# Editing a nanobody against an asparagus importin

The target is probable importin subunit beta-4 isoform X1 from Asparagus officinalis, possibly a single domain of it: MDEGDIDHDEVLMDAVSDILPALAKAMGSDFEPILASLFDPLMRFARVPCPPQDRTMVVACLAEVAQGMGAPISGYVNKVMPLVLKELSSSEATNRRNAAFCTGEICKNGETATLKYPSH

The starting binder is a nanobody (VHH) of 118 residues: QVQLQESGGGLVQAGGSLRLSCAGSGRTEDIILHAWFRQAPGKEREFVSSILIILGLIVYRDSVKGRFTIARDNAANAVYLQMNSLKPEDTAVYYCAATLSGSTPMYWGQGTQVTVSS

Co-folded model of the target and the binder:
């Protein structure tokens, strides 16, 4: 099933760069059911040992989703923040930059759940 | 630009079925997501179901899972919502919506009334 698995991963990662952020902006809080369905596949690409480029693309996507979707991101803070905080120590400058962006957007938009994760 | 028009609404008794249709015209080839929303009087509009085309991802609101089915007919540029086992709480104006590539806002139809009597 290598071709099938590869096709799903490539299609998801294509959506990460522009389509998912655009949908979150257009739909606002109504995007949450879509995020819920995609969350586990997205987090698979945000974890080590996945390539730094894939990890930072997911981190940037989650930042833009938090910005567009708003308050419903609070239900995801406990799962997202540990991974994003690890990326703040990445050897790649882009990954550190996107992690800082994501931390800020999650804290701003998920205020209640992020009291233990101060702004970068 | 996209124009969307719903049809298929009406009055039905609880336990009955209706099929809503959403016909699209204009830049329908650029649509990346089709969705259904509903709004009952005095309530905020709520999400019902969606198809995200690039991923083939279908999502339903929990309260309609197993009862409602969304389907897309590419050849007819149409989206359907099959609604089975209808309940009085499903009474609302149903809207179809679409998002196009390129960061446009959502496009909305005018809505179709669904009334489920007990």
């Amino acid at each position: 099933m290598d071709e099938g698995d590869i096709d799903h991963d490539e299609v998801l990662m294509d959506a990460v760069s522009d389509i998912l952020p655009a949908l979150a902006k257009a739909m606002g809080s109504d995007f949450e059911p879509i995020l819920a369905s995609l969350f586990d596949p997205l987090m698979r690409f945000a974890r080590v040992p996945c390539p730094p480029q894939d990890r930072t693309m997911v981190v940037a996507c989650l930042a833009e989703v938090a910005q567009g979707m708003g308050a419903p991101i609070s239900g995801y803070v406990n799962k997202v923040m540990p991974l994003v905080l690890k990326e703040l120590s990445s050897s790649e400058a882009t990954n550190r930059r996107n992690a800082a962006f994501c931390t800020g957007e999650i804290c701003k938009n998920g205020e209640t759940a992020t009291l233990k994760y101060p702004s970068h | 630009q996209v124009q969307l028009q719903e049809s298929g609404g009406g009055l039905v008794q609880a336990g009955g079925s209706l099929r809503l249709s959403c016909a699209g015209s204009g830049r329908t080839e650029d649509i990346i997501l089709h969705a259904w929303f509903r709004q009952a009087p005095g309530k905020e509009r709520e999400f019902v179901s969606s198809i995200l085309i690039i991923l083939g991802l279908i999502v339903y609101r929990d309260s309609v899972k197993g009862r409602f089915t969304i389907a897309r007919d590419n050849a007819a540029n149409a989206v359907y919502l099959q609604m089975n086992s209808l309940k009085p709480e499903d009474t609302a104006v149903y809207y179809c919506a679409a998002t196009l590539s390129g960061s446009t806002p959502m496009y909305w139809g005018q809505g179709t009334q669904v009334t489920v009597s007990s």

The site is helical and largely hydrophobic. Binder I32, L33, L52 and T99 gather around target L23, while CDR2 residues I54, L55, L57 and V59 cover target V11, L12, I19, P33, I34, S37 and L38. In CDR3, M106 meets target A26. From the framework, F47 rests on target P33, F37 touches target D30, and R45 forms a salt bridge with that aspartate.

Numbering runs sequentially along each chain and follows no antibody scheme. All structures and binding outcomes here are computed, with nothing measured at the bench.

## Round 1: L to F at position 52, I to L at position 54

In CDR2, L52 touches target L23, and I54 touches target V11 and I19. In our computational screen, the pair of edits is predicted to weaken binding sharply.

The variant cannot be placed reliably on the target. The larger ring or the shifted branch may disturb the fit, but their effects cannot be separated. The starting design remains the baseline.

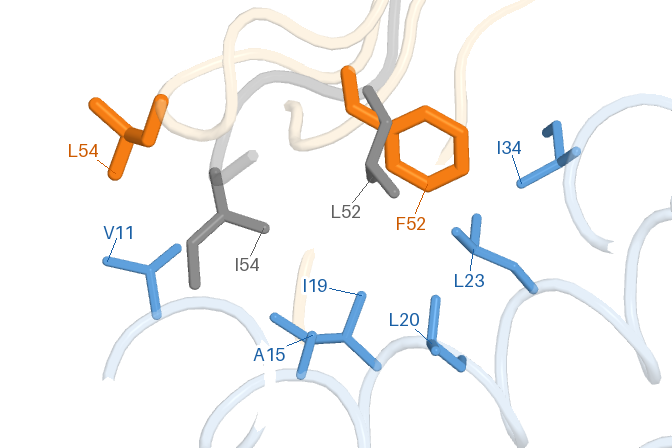
L to F at position 52 and I to L at position 54, overlaid on the earlier pose, with old side chains gray, new ones orange, and target V11, A15, I19, L20, L23 and I34 blue. Here and below, any dashes link polar atoms that lie close in one sampled model; the text follows the consensus of the predictions, so the two can differ.

## Round 2: L to I at position 55, M to W at position 106

Binder L55 sits against target V11, L12 and L38, and binder M106 against target A26. In silico, the variant's affinity declines relative to the baseline.

No dependable binding geometry emerges. Isoleucine branches closer to the backbone and tryptophan is much bulkier, so either could fit poorly. Both edits are dropped.

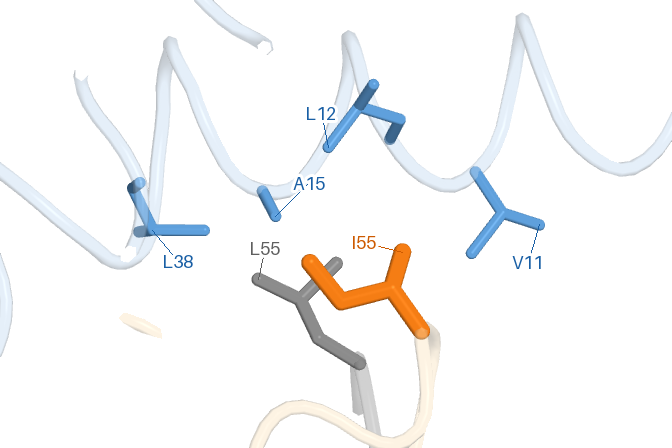
L to I at position 55, with target V11, L12, A15 and L38.

## Round 3: L to G at position 55, M to L at position 106

The edits again replace the binder's contacts with target V11, L12 and L38 in CDR2 and with target A26 in CDR3. With both, the design likely ranks far below the baseline as a binder.

Its placement is uncertain. Glycine removes the side chain and loosens the backbone, a plausible cost at a hydrophobic patch, though the other edit may contribute. Neither is kept.

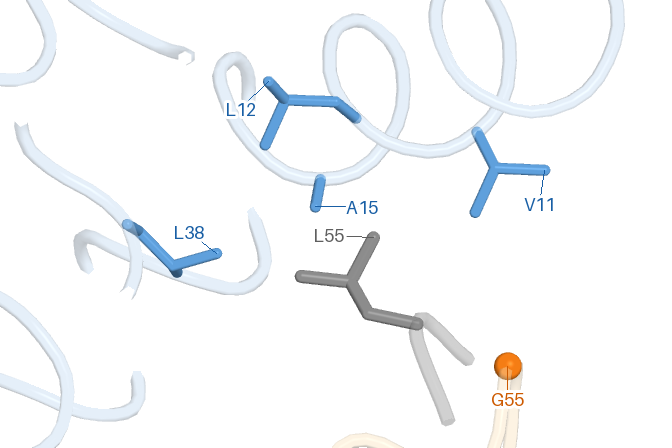
L to G at position 55, overlaid on the earlier pose beside target V11, L12, A15 and L38.

## Round 4: M to L at position 106

Binder M106, next to target A26, now changes alone. Our screen predicts weaker binding, and methionine stays.

There are no trustworthy contacts to inspect, but branched leucine may adapt less easily than flexible methionine in this design. The loss is smaller than in round 3, suggesting that glycine did additional harm there.

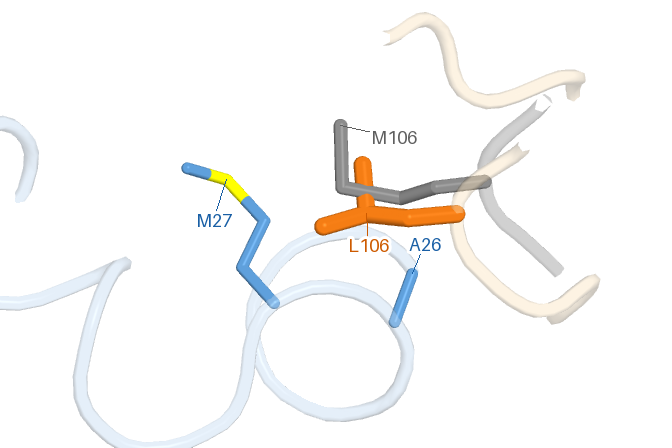
M to L at position 106, with target A26 and M27.

## Round 5: L to N at position 52

Binder L52 leans on target L23. In silico, the asparagine variant's affinity falls far below the baseline's, and the edit is discarded.

The modelled complex is unreliable. A polar amide probably pays to shed water here and finds no hydrogen-bond partner on the target's leucine side chain.

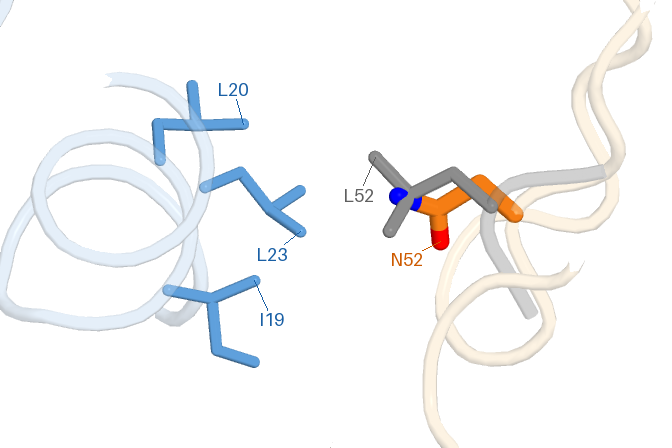
L to N at position 52, overlaid on the earlier pose beside target I19, L20 and L23.

## Round 6: L to V at position 55

Binder L55 spans target V11, L12 and L38. With valine, the design likely ranks far below the baseline as a binder, so leucine stays.

No clear arrangement is predicted. Valine is hydrophobic but a carbon shorter and branched nearer the backbone, which suggests that this patch needs reach and shape as well as greasiness.

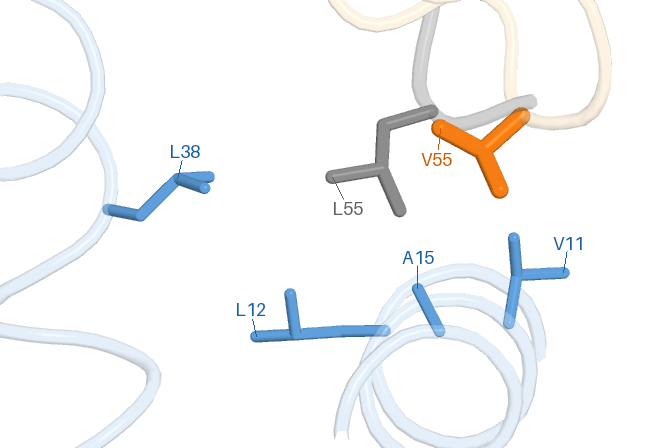
L to V at position 55, with target V11, L12, A15 and L38.

## Round 7: L to F at position 33

In CDR1, L33 touches target L23. In our computational screen, phenylalanine is predicted to strengthen binding greatly.

Binder F33 keeps target L23 and also reaches target M27 and I34, while binder M106 loses its contact with target A26. The broad ring probably fills hydrophobic space that leucine leaves open. This variant becomes the baseline.

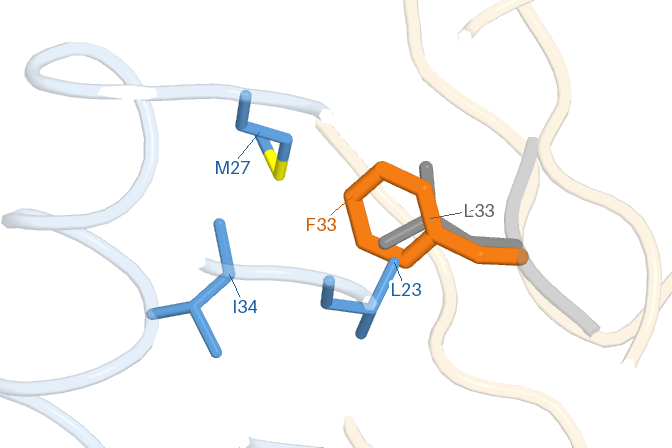
L to F at position 33, with target L23, M27 and I34.

## Round 8: P to E at position 105, M to L at position 106

In CDR3, P105 has no consistent target contact, and M106 now lies against target M27. In silico, the variant's affinity improves over the baseline.

Binder E105 only grazes target A26, binder L106 touches target A26 and M27, and binder T104 gains target A22 and K25. Removing proline may let the loop settle differently. Leucine alone was unfavorable in round 4, but both F33 and E105 are new since then, so the reversal cannot be assigned to either. Both edits carry forward.

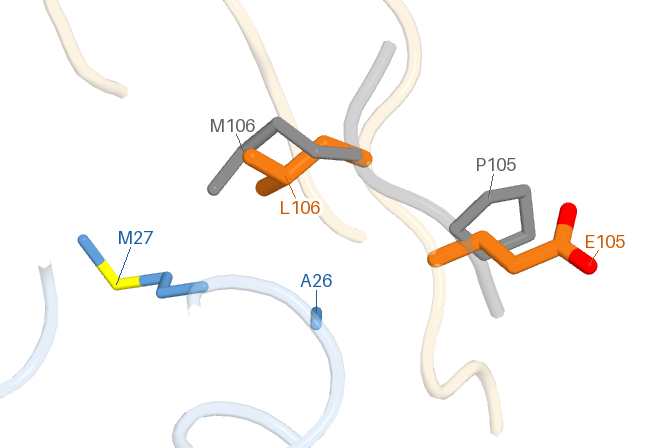
P to E at position 105 and M to L at position 106, with target A26 and M27.

## Round 9: L to N at position 55, L to D at position 106

Binder L55 contacts target V11, L12, A15 and L38, and binder L106 contacts target A26 and M27. With these edits, the design likely ranks far below the baseline as a binder.

The prediction settles on no convincing complex. An amide and a charge both seem poorly suited to these nonpolar patches, though their shares of the loss are unknown. Both leucines stay.

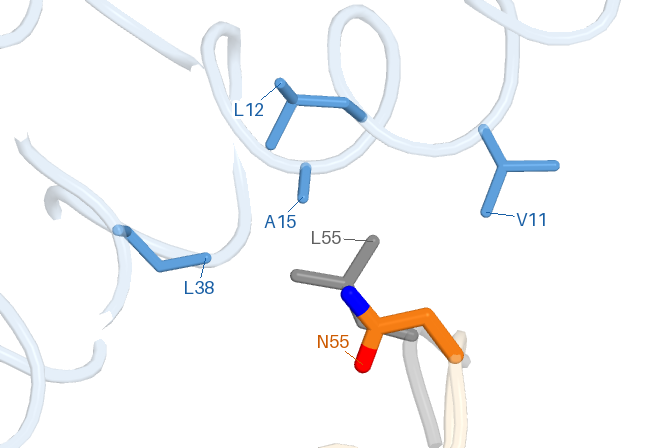
L to N at position 55, overlaid on the earlier pose beside target V11, L12, A15 and L38.

## Round 10: T to L at position 99

In CDR3, T99 touches target L23. Our screen predicts that leucine strengthens binding.

Binder L99 keeps the same partner. Elsewhere, binder F47 gains target D30 and binder L106 loses target M27. These contacts alone do not explain the gain, but a larger side chain without a hydroxyl plausibly suits target L23 better. The edit joins the baseline.

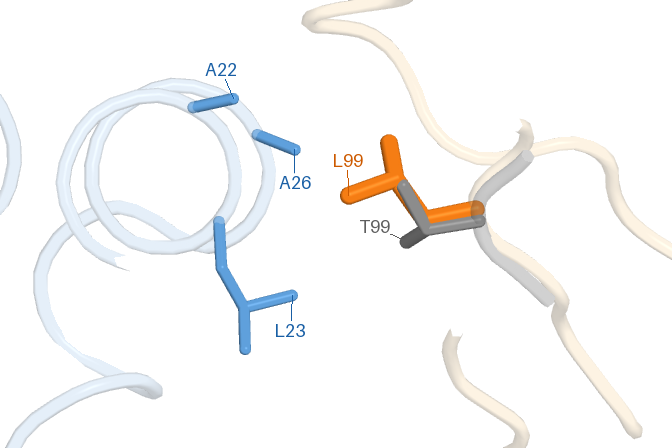
T to L at position 99, with target A22, L23 and A26.

## Round 11: L to Q at position 55

Binder L55 rests against target V11, L12 and L38. In silico, the glutamine variant's affinity declines relative to the baseline.

Of those partners, binder Q55 retains only V11. Other contacts shift too: binder L52 gains target I19 as binder I54 loses it, binder L57 trades target S37 for V11, and binder F47 trades target D30 for I34. Glutamine has length, but its polar tip probably cannot replace leucine's hydrophobic fork. The edit is dropped.

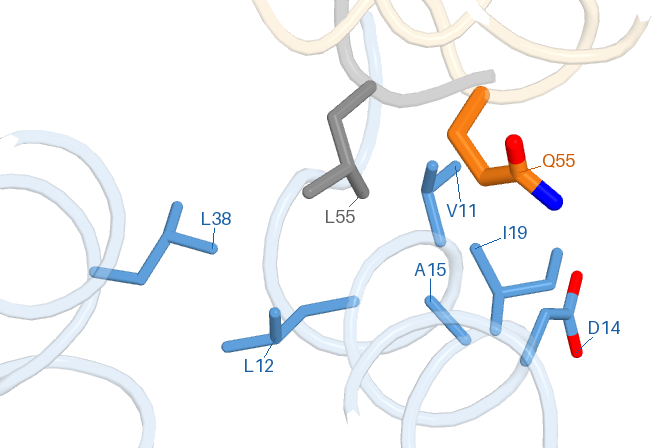
L to Q at position 55, with target V11, L12, D14, A15, I19 and L38.

## Round 12: I to V at position 32, S to L at position 101

In CDR1, I32 touches target I19, while S101 in CDR3 has no stable partner. With both edits, the design likely ranks alongside the baseline as a binder.

Binder V32 keeps target I19, binder L101 brushes target D18 and I19, and binder L52 loses target L23. The added leucine seems too peripheral to bury much surface. The baseline is unchanged.

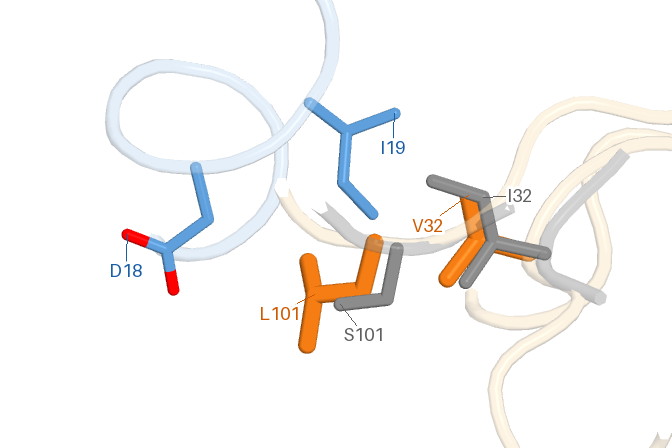
I to V at position 32 and S to L at position 101, with target D18 and I19.

## Round 13: L to G at position 106

Binder L106 sits against target A26. In our computational screen, glycine is predicted to weaken binding severely.

The variant has no well-defined placement. Lost hydrophobic contact, a floppier CDR3 or both could be responsible. Leucine stays.

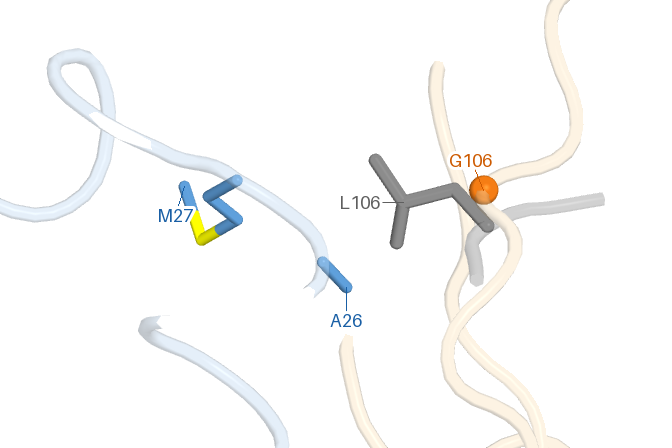
L to G at position 106, with target A26 and M27.

## Round 14: I to V at position 32, I to S at position 54

Both binder isoleucines touch target I19, and I54 also meets target V11. In silico, the variant's affinity is on par with the baseline's.

Binder V32 holds its contact, while S54 only skims target V11 and I19. Close packing at position 54 thus appears dispensable in this design. Neither edit is adopted.

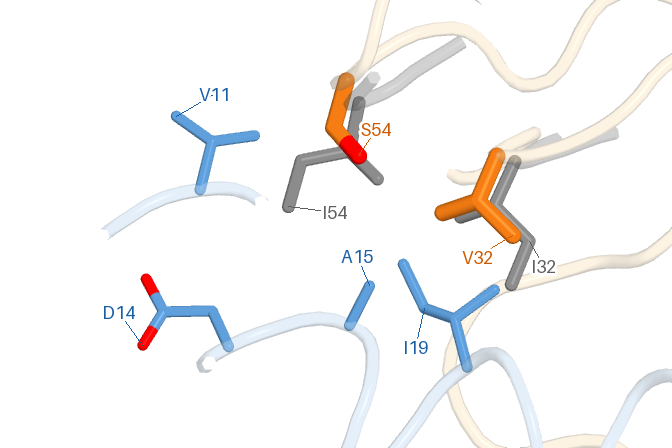
I to V at position 32 and I to S at position 54, with target V11, D14, A15 and I19.

## Round 15: I to S at position 54, I to T at position 58

In CDR2, I54 contacts target V11 and I19, whereas I58 makes no lasting contact. With these edits, the design likely binds about as well as the baseline.

Binder S54 again grazes its partners, T58 stays unengaged, and L52 loses target L23. Both edited positions may be exposed enough to accept a hydroxyl. The baseline stands.

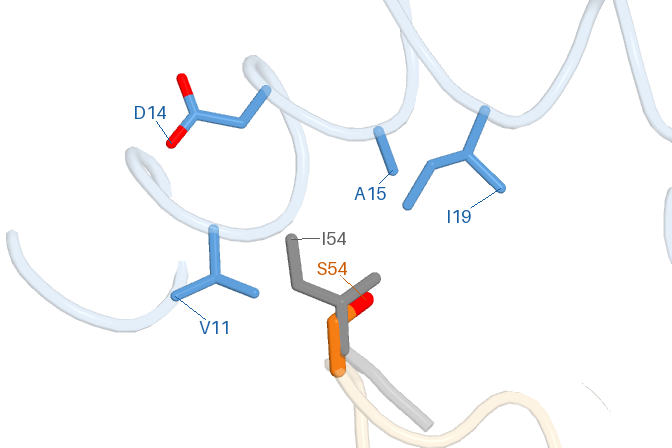
I to S at position 54, with target V11, D14, A15 and I19.

## Round 16: D to S at position 30, I to V at position 32

The binder's own D30, in CDR1, has no regular target partner, and its I32 touches target I19. Our screen predicts essentially unchanged binding.

Binder S30 gains no contact, V32 only brushes target I19, and binder I54 loses that same residue. This suggests that close contact with target I19 contributes little. Neither edit is kept.

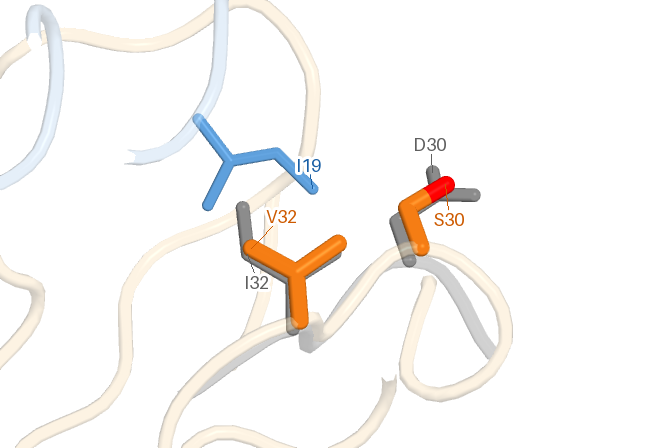
D to S at position 30 and I to V at position 32, with target I19.

## The final design

The best design is the baseline from round 10: QVQLQESGGGLVQAGGSLRLSCAGSGRTEDIIFHAWFRQAPGKEREFVSSILIILGLIVYRDSVKGRFTIARDNAANAVYLQMNSLKPEDTAVYYCAALLSGSTELYWGQGTQVTVSS

It carries L to F at position 33, T to L at position 99, P to E at position 105 and M to L at position 106. It is predicted to bind far better than the start, and its interface is modelled with confidence.

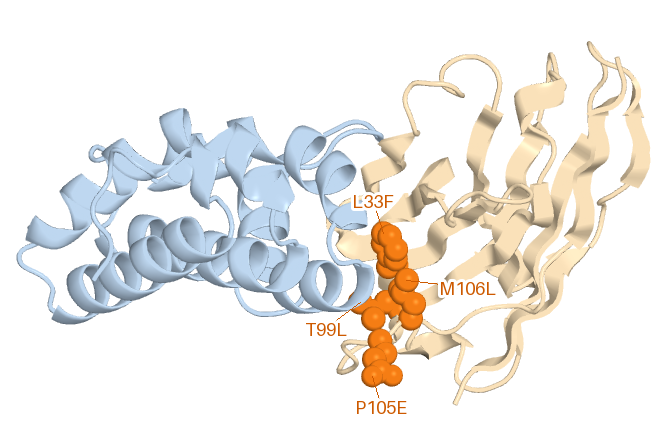
The final complex, with the target pale blue, the binder pale orange and side chains that differ from the start as orange spheres.

## What this target wants

The predictions favor hydrophobic coverage around target L23. That means phenylalanine at binder position 33, extending to target M27 and I34, with leucines at binder positions 52 and 99. At the patch formed by target V11, L12 and L38, they favor leucine at binder position 55 over shorter or polar replacements.

In CDR3, they favor E105 with L106 in a design carrying F33, which places L106 on target A26 and binder T104 on target A22 and K25. Binder F37, F47, L57 and V59 complete the modelled interface, though their preferences are untested.

Binder positions 30, 32, 58 and 101 appear tolerant of the paired edits tried, as does position 54 of serine, but none offers a predicted gain. The predictions argue against asparagine at binder position 52, valine or glutamine at 55, and glycine at 106. Phenylalanine at 52, isoleucine, glycine or asparagine at 55, and tryptophan or aspartate at 106 are also suspect, although each was tried only alongside another edit.